# Minibinder rounds against the Bdellovibrio four-helix bundle copper-binding protein

The target is a four-helix bundle copper-binding protein from Bdellovibrio.

Target sequence: MAENYSQSSLNGQHEHETSAMQQCIDNCTECSHLCLQLVPHCLDMGGEHASSEHISILQICSLICETSAKLMTLDSEFHHDLCRLCAEVCKACATDCERLAQGDEMMIDCVEVCRRCAESCERMSAH

Starting minibinder: GKLTKKQKKIYKKLLKKAEKAAKKVNKQIAKANKKGDSSAKTYKILYKQLQLIIKMIKKILKN

The two are predicted to dock like this:
């Protein structure tokens, strides 16, 4: 563990940027996991839920969110570019999930998580 | 399923952005390799992930 005293006073200005980045990392991590879990869920539902385009956007969203979270964790200079891409993918995924949700709780959760992730990614791409 | 006109536009935009990001990462790999910077390994992993995304988008658009 770190020292007994809180790191907050030593990380004042850095803490503000780190907190926003950590929120984006957490959102991307949650979005990545949920989109991945939705793949077998939607395949089991069948029909348009199992369509190649729906399954593909879930897989792409899961992968780009995972990649974006890793870049931010590494404090890579590329996280701005990838977050810009991630935000667009999350918006596309949320729109597709909203169209197909039909009251399914897991898909409704995915819409909300993807939109929250997109908003945080847009903020990271601007900074 | 079949892509709508809106979906096709979105995927084409995503492809362009992914290819741009991959080119930037590839340049950084070359830069890091010249310096002997250990970050090159991480960038290579990220490049492979971007290439997978690009391949998936291209496959979708090919239909």
């Amino acid at each position: 563990m770190a020292e007994n005293y809180s790191q907050s006073s030593l990380n004042g200005q850095h803490e503000h940027e780190t907190s926003a980045m950590q929120q984006c990392i957490d959102n991307c991590t949650e979005c990545s996991h949920l989109c991945l879990q939705l793949v077998p869920h939607c395949l089991d539902m069948g029909g348009e839920h199992a369509s190649s385009e729906h399954i593909s956007i879930l897989q792409i969203c899961s992968l780009i969110c995972e990649t974006s979270a890793k870049l931010m964790t590494l404090d890579s200079e590329f996280h701005h570019d990838l977050c810009r891409l991630c935000a667009e993918v999350c918006k596309a995924c949320a729109t597709d999930c909203e169209r197909l949700a039909q009251g399914d709780e897991m898909m409704i959760d995915c819409v909300e998580v993807c939109r929250r992730c997109a908003e945080s990614c847009e903020r990271m791409s601007a900074h | 399923g079949k892509l709508t006109k809106k979906q096709k536009k979105i995927y084409k935009k995503l492809l362009k952005k992914a290819e741009k990001a991959a080119k930037k990462v590839n340049k950084q790999i070359a830069k890091a390799n010249k310096k002997g910077d250990s970050s090159a390994k991480t960038y290579k992993i990220l490049y492979k992930q971007l290439q997978l995304i690009i391949k998936m988008i291209k496959k979708i658009l090919k239909n």

Every structure here, and every verdict on binding, was computed from modeled complexes of target and binder; nothing was measured.

## 1. L52I

The starting design was the first template. Leu52, in the binder's helix 2, packed against the target's Leu63, and the swap replaced it with isoleucine.

When L52I was modeled, the complex with the target was predicted to be essentially unaffected, so the template stayed as it was. Ile52 still rested on Leu63, while the binder's Lys13 lost its salt bridge with the target's Glu88. The two side chains are equally greasy and nearly the same size, which probably explains the small effect.

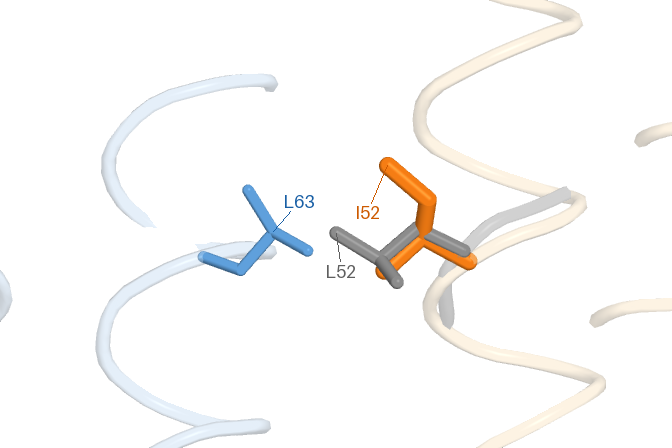
Close-up of L52I beside the target's Leu63, with the old side chain in gray, the new one in orange and the target in blue. Dashes in these pictures mark polar contacts in a single prediction; the text goes by what most predictions agree on, which may be fewer bonds.

## 2. K17N + I57G

Lys17, in helix 1, sat at the margin of the target's Arg84, Leu85 and Glu88. Ile57, in helix 2, made only slight contact with the target's Ile60. Both were swapped together.

After K17N + I57G, the binder was predicted to bind more loosely, and neither swap was kept. The model could not place either new side chain with confidence. Glycine has no side chain to offer Ile60 and tends to loosen helices, a likely cost, but the pair was never split.

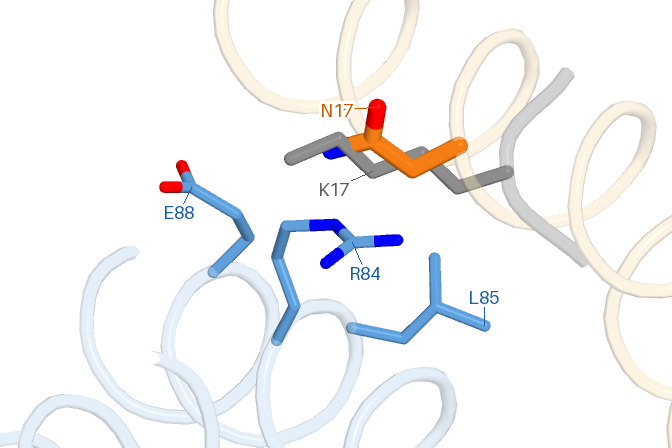
Close-up of K17N near the target's Arg84, Leu85 and Glu88.

## 3. Y43E

Tyr43, in helix 2, packed against the target's Phe78, which lies in a loop. The swap put a negatively charged glutamate there.

The Y43E variant showed improved binding to the target in the predictions, and it became the new template. Glu43 still leaned on Phe78, the binder's Leu46 now reached Phe78 too, and Asn63 hydrogen-bonded to the target's Glu53. A polar side chain may simply suit this loop better than a large aromatic one.

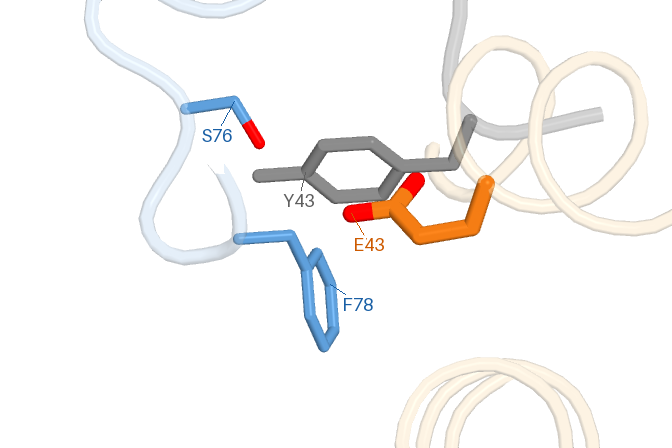
Close-up of Y43E near the target's Ser76 and Phe78.

## 4. Q49E + I53L

Both positions are in helix 2. Gln49 packed on the target's Leu63 and hydrogen-bonded to Thr67; Ile53 packed on Leu63 and Ile64.

The Q49E + I53L variant binds the target worse, probably, and the template did not change. Glu49 kept its bond to Thr67 and formed a salt bridge with Lys70, but left Leu63. Leu53 packed on Ile60 and Ile64, and the binder's Leu50 lost Leu82. Placing a charge where Gln49 had touched greasy Leu63 may have cost more than the salt bridge returned, though the pair cannot be separated.

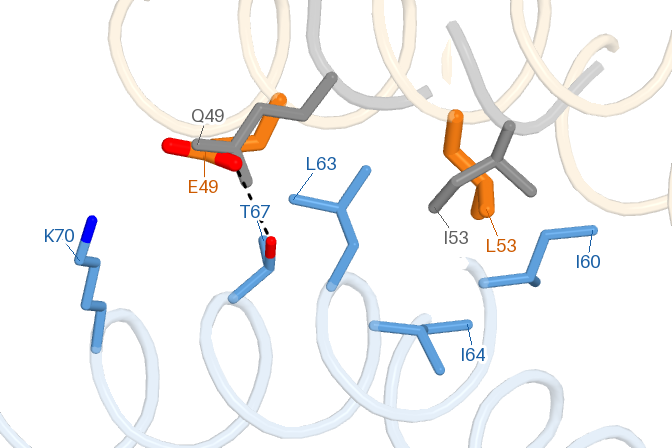
Close-up of Q49E + I53L among the target's Ile60, Leu63, Ile64, Thr67 and Lys70.

## 5. S39K + Q49N

Ser39, near the start of helix 2, had no steady contact with the target. Gln49 still packed on Leu63 and hydrogen-bonded to Thr67.

Within the binder, the S39K + Q49N change was predicted to increase its affinity for the target, and both swaps were carried forward. Lys39 found no steady partner, and Asn49 repeated the contacts of Gln49. Leu50's contact with Leu82 and Asn63's bond to Glu53 were lost. The contacts therefore do not explain the gain; an added positive charge might help at a distance, since the target is rich in acidic residues.

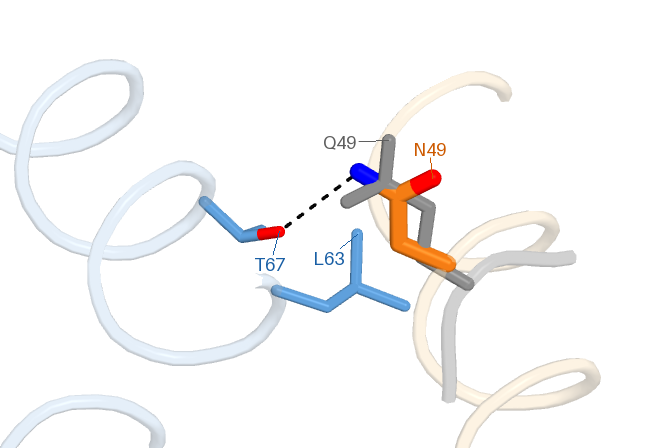
Close-up of Q49N near the target's Leu63 and Thr67.

## 6. L14W + L46A

Leu14, in helix 1, packed on the target's Glu88 and Val89. Leu46, in helix 2, packed on Leu71, Phe78 and Leu82.

The L14W + L46A variant looks like a better binder than the running best, according to the model, and both swaps entered the template. Trp14 spread over Leu85, Val89 and Ala92, while Ala46 kept only Leu71. Lys13 and Lys17 both formed salt bridges with Glu88, and Glu43 lost Phe78. The larger aromatic surface at 14 may have outweighed what was given up at 46, but the swaps were only seen together.

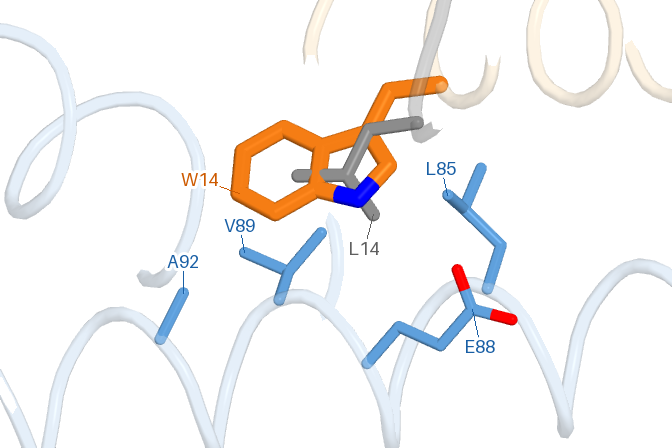
Close-up of L14W near the target's Leu85, Glu88, Val89 and Ala92.

## 7. A21L + Q28H

Both positions are in helix 1. Ala21 lay at the edge of the target's Leu82, and Gln28 packed on Glu77.

When A21L + Q28H was modeled, the complex with the target was predicted to be about as stable as before, and the template was left alone. Leu21 packed on Phe78, Asp81 and Leu82, while His28 hydrogen-bonded to Glu77 and touched Phe78. Meanwhile, Thr42 and Ile45 lost their packing on Lys70, and Leu50 its packing on Thr67. Those losses in helix 2 may have offset the new contacts.

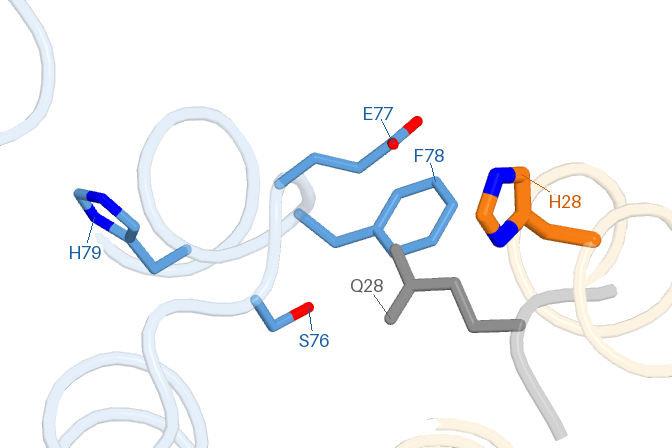
Close-up of Q28H near the target's Ser76, Glu77, Phe78 and His79.

## 8. I53Q

Ile53, in helix 2, packed on the target's Leu63 and Ile64. This swap, made alone, replaced it with polar glutamine.

After I53Q, the binder was predicted to bind far more loosely, and the template kept its isoleucine. The model found no reliable position for Gln53. A polar side chain is a poor match for two greasy neighbors, the likeliest reason for so large a drop.

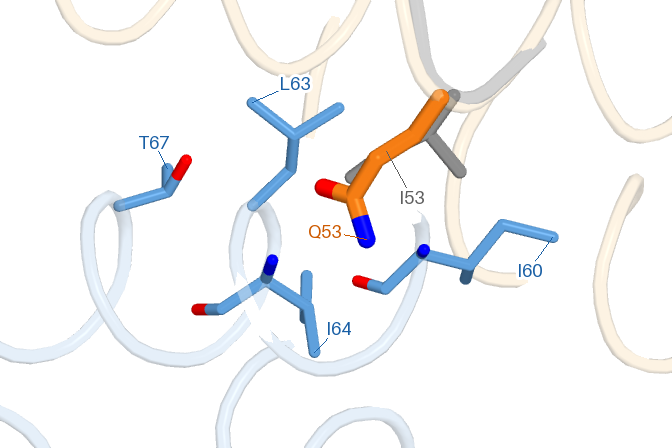
Close-up of I53Q, laid onto the earlier design's pose, near the target's Ile60, Leu63, Ile64 and Thr67.

## 9. N49Q + I53L

Asn49 packed on the target's Leu63 and hydrogen-bonded to Thr67, and Ile53 packed on Leu63 and Ile64. The first swap restored the starting residue at 49.

The N49Q + I53L variant showed improved binding to the target, by prediction, and became the template. Gln49 hydrogen-bonded to Glu66, Thr67 and Lys70, while Leu53 kept both greasy neighbors. At the other end of the interface, Gly1 bonded through its backbone to Ser52, and Gln7 bonded to the backbone of Glu53. Glutamine's extra length probably helped it reach more polar partners, though Leu53 may also have contributed.

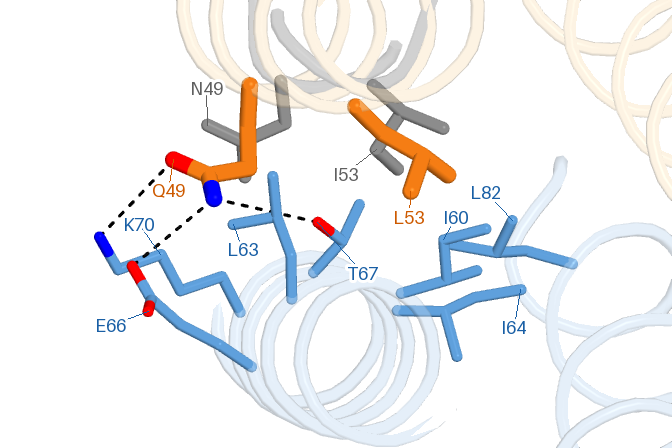
Close-up of N49Q + I53L, with the old binder laid onto the new pose, among the target's Ile60, Leu63, Ile64, Glu66, Thr67, Lys70 and Leu82.

## 10. Q7N + E43M

Gln7, in helix 1, packed on the target's Glu53 and hydrogen-bonded to its backbone. Glu43 hydrogen-bonded to Ser76 and to the backbone of Glu77.

The Q7N + E43M variant binds the target worse, probably, and neither swap was kept. Asn7 still bonded to and packed on Glu53, but Met43 had no steady contact. Tyr11 lost its hydrogen bonds to Ser56 and the backbone of Ile57, and Gln28 lost its bond to Glu77. Methionine's nonpolar side chain cannot replace glutamate's hydrogen bonds, a plausible part of the cost.

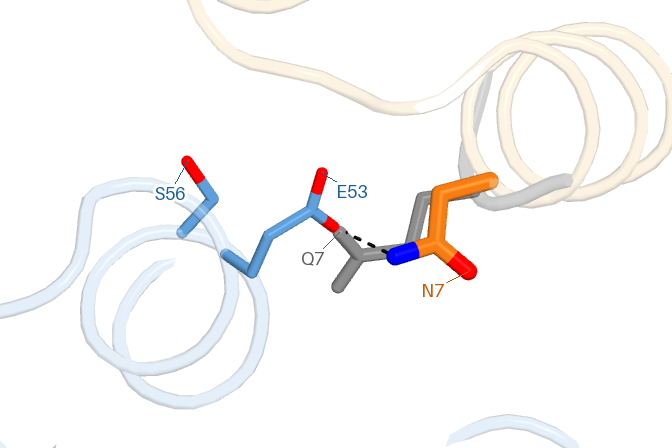
Close-up of Q7N near the target's Glu53 and Ser56.

## 11. N63A

Asn63, the binder's last residue, had no steady contact with the target in the current template.

Within the binder, the N63A change is not expected to alter its affinity for the target, and the asparagine stayed. Ala63 touched nothing steadily either; the only new contact was Glu43 packing on Phe78. A swap this far from the target would be expected to matter little.

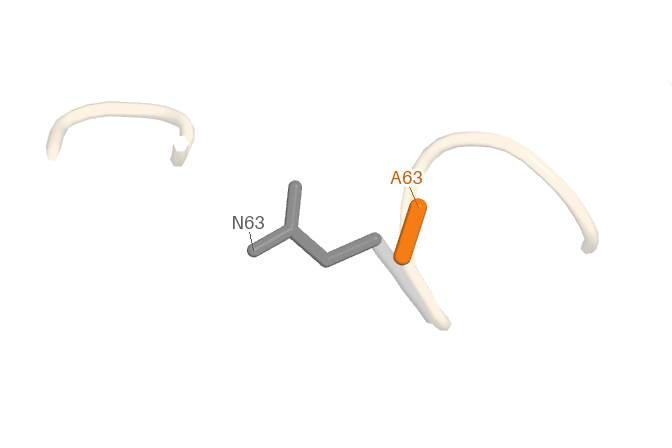
Close-up of N63A, with no target residue near enough to be drawn.

## 12. Q28E

Gln28, in helix 1, hydrogen-bonded to the target's Glu77 and packed on both Glu77 and Phe78. The swap made it a glutamate.

The Q28E variant looks like neither a better nor a worse binder than the running best, as far as the model can tell, so the template was unchanged. Glu28 now sat near the like charge of Glu77 but kept its packing on Phe78, and Thr4 gained a hydrogen bond to Glu53. The retained packing may have helped offset the repulsion.

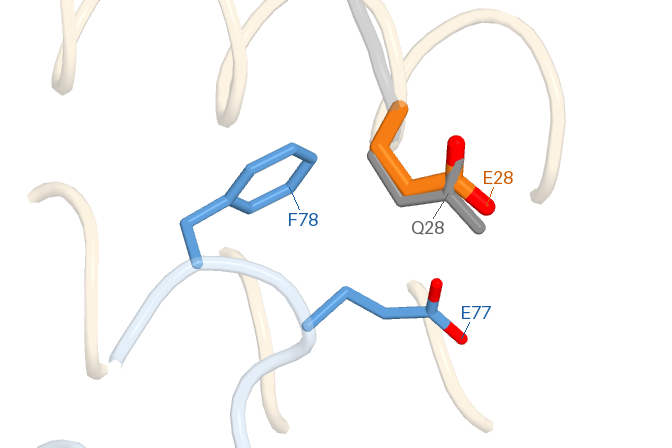
Close-up of Q28E near the target's Glu77 and Phe78.

## 13. A21I + K31R

Both residues are in helix 1, and neither Ala21 nor Lys31 had a steady contact with the target.

When A21I + K31R was modeled, the complex with the target was predicted to be stabilized, and both swaps joined the template. Ile21 packed on Asp81 and Leu82, while Arg31 still touched nothing steadily. Gln49 lost its contacts with Glu66 and Thr67. Ile21's larger greasy surface against Leu82 is the likeliest source of the gain, although leucine made a similar contact in round 7, alongside Q28H, without one.

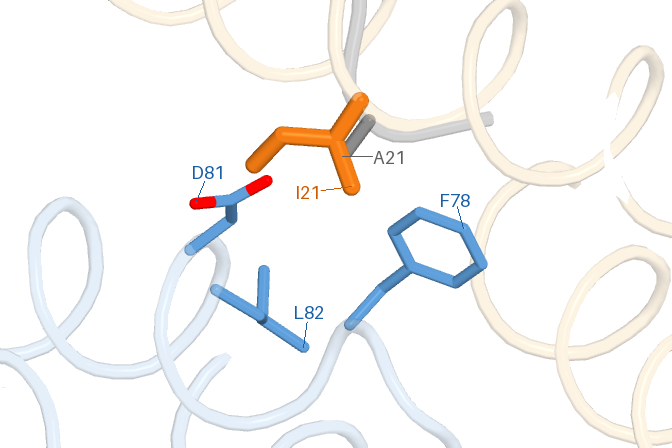
Close-up of A21I near the target's Phe78, Asp81 and Leu82.

## 14. Q28N + E43V

Gln28 hydrogen-bonded to the target's Glu77 and packed on Phe78. Glu43 bonded to Ser76 and the backbone of Glu77, despite the like charge of Glu77 nearby.

After Q28N + E43V, the binder was predicted to bind more loosely, and the template kept its original pair. Asn28 held on to Phe78 but lost Glu77, and Val43 made no steady contact. Valine cannot form the hydrogen bonds that glutamate did, a probable contributor, with Asn28's share unknown.

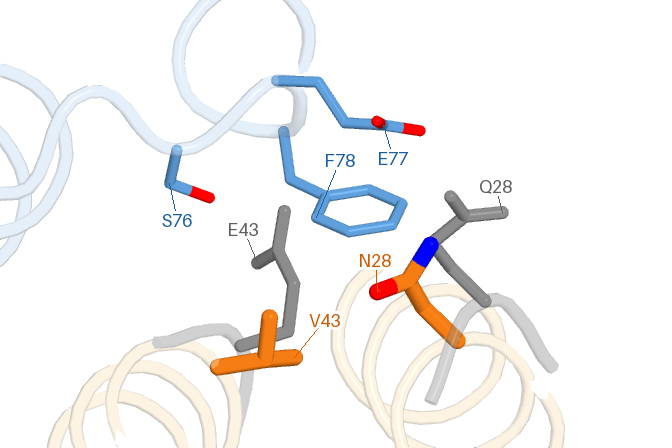
Close-up of Q28N + E43V near the target's Ser76, Glu77 and Phe78.

## 15. K17T + Q49E

Lys17 packed on the target's Leu85 and formed a salt bridge with Glu88. Gln49 hydrogen-bonded to and packed on Lys70.

The K17T + Q49E variant showed essentially unchanged predicted binding to the target, and the template stood. Thr17 kept Leu85 but not the salt bridge, which Lys13 now made with Glu88 instead. Glu49 paired with Lys70 but sat near the like charge of Glu66. These exchanges of charge contacts may roughly cancel.

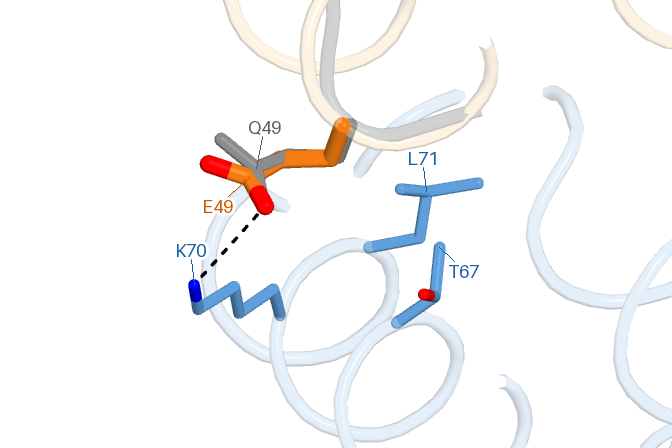
Close-up of Q49E near the target's Thr67, Lys70 and Leu71.

## 16. W14L + V25M

Trp14 packed on the target's Ile57, Ile60, Leu85, Val89 and Ala92. Val25, also in helix 1, packed on Phe78.

The W14L + V25M variant binds the target about equally, probably, and neither swap was adopted. Leu14 kept Leu85 and Val89, and Met25 kept Phe78. Gln49 regained Glu66 and Thr67, while Lys24 lost its salt bridge with Asp81. Both new side chains are still greasy, which may be why the change was tolerated.

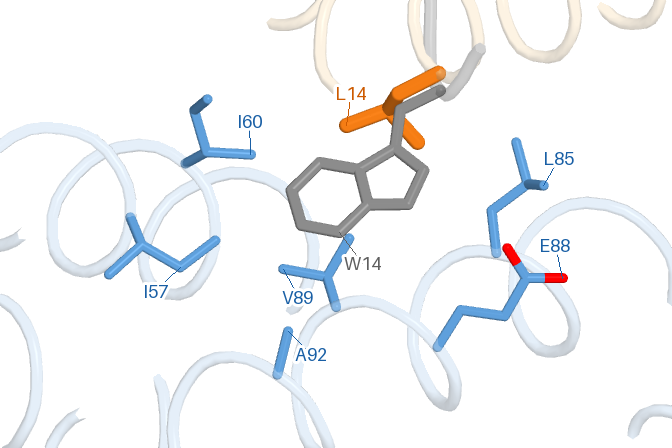
Close-up of W14L among the target's Ile57, Ile60, Leu85, Glu88, Val89 and Ala92.

## 17. L50W + I60A

Both positions are in helix 2. Leu50 packed on the target's Leu82, and the binder's Ile60 packed on the target's Ser56 and Ile60.

Within the binder, the L50W + I60A change was predicted to greatly decrease its affinity for the target, and the template was retained. Trp50 still met Leu82, but Ala60 made only marginal contact. Leu3 lost Ser52, Trp14 lost Ile57 and Ile21 lost Leu82. A bulkier residue at 50 and a smaller one at 60 may both fit poorly, and the pair does not show which mattered more.

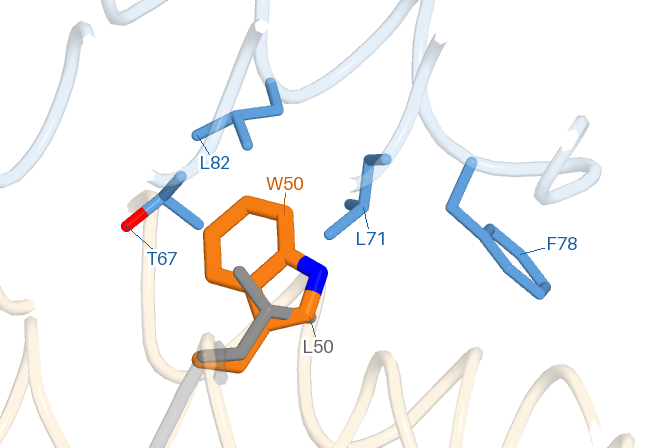
Close-up of L50W near the target's Thr67, Leu71, Phe78 and Leu82.

## The resulting design

The best design was the template from round 13, predicted to bind far better than the starting one. It differs by Y43E + S39K + L14W + L46A + I53L + A21I + K31R; position 49 is glutamine again.

Final sequence: GKLTKKQKKIYKKWLKKAEKIAKKVNKQIARANKKGDSKAKTEKIAYKQLQLLIKMIKKILKN

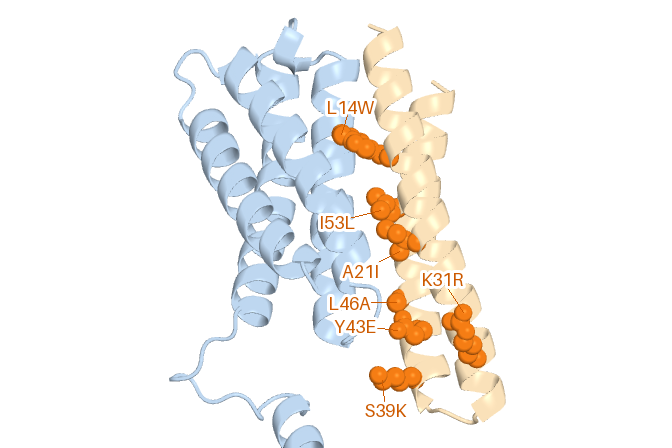
The whole final complex, with the target in pale blue, the binder in pale orange and the side chains that differ from the start as orange spheres.

## What this target wants from a binder

The predictions favor a greasy stripe along both binder helices, with polar groups at its edges. Position 53 gives the clearest lesson: it faces the target's Leu63 and Ile64 and needs a nonpolar side chain. Glutamine alone was predicted to be very costly there, while isoleucine and leucine both appeared in good designs. Position 52, on Leu63, accepted either leucine or isoleucine.

In helix 1, position 14 wants a greasy residue against Leu85 and Val89. Tryptophan came in with a predicted gain, but leucine later did about as well, each time with a second swap. Position 21 seems to favor isoleucine against Leu82, with the same caution. At 50 and 60, leucine and isoleucine are the safer choices, since changing both together looked very harmful.

Position 43, beside Ser76, Glu77 and Phe78, favors glutamate. On its own it was predicted to beat tyrosine, and methionine and valine each appeared in weaker pairs. Position 49 suits a polar side chain near Thr67 and Lys70; glutamine is a sound choice, while glutamate gave mixed results. Position 28 tolerated glutamate despite Glu77, and lysines at 13, 17 and 24 can pair with Glu88 and Asp81.

The main things to avoid are polar groups facing Leu63 and Ile64 from position 53 and, more tentatively, nonpolar ones at 43 and glycine at 57.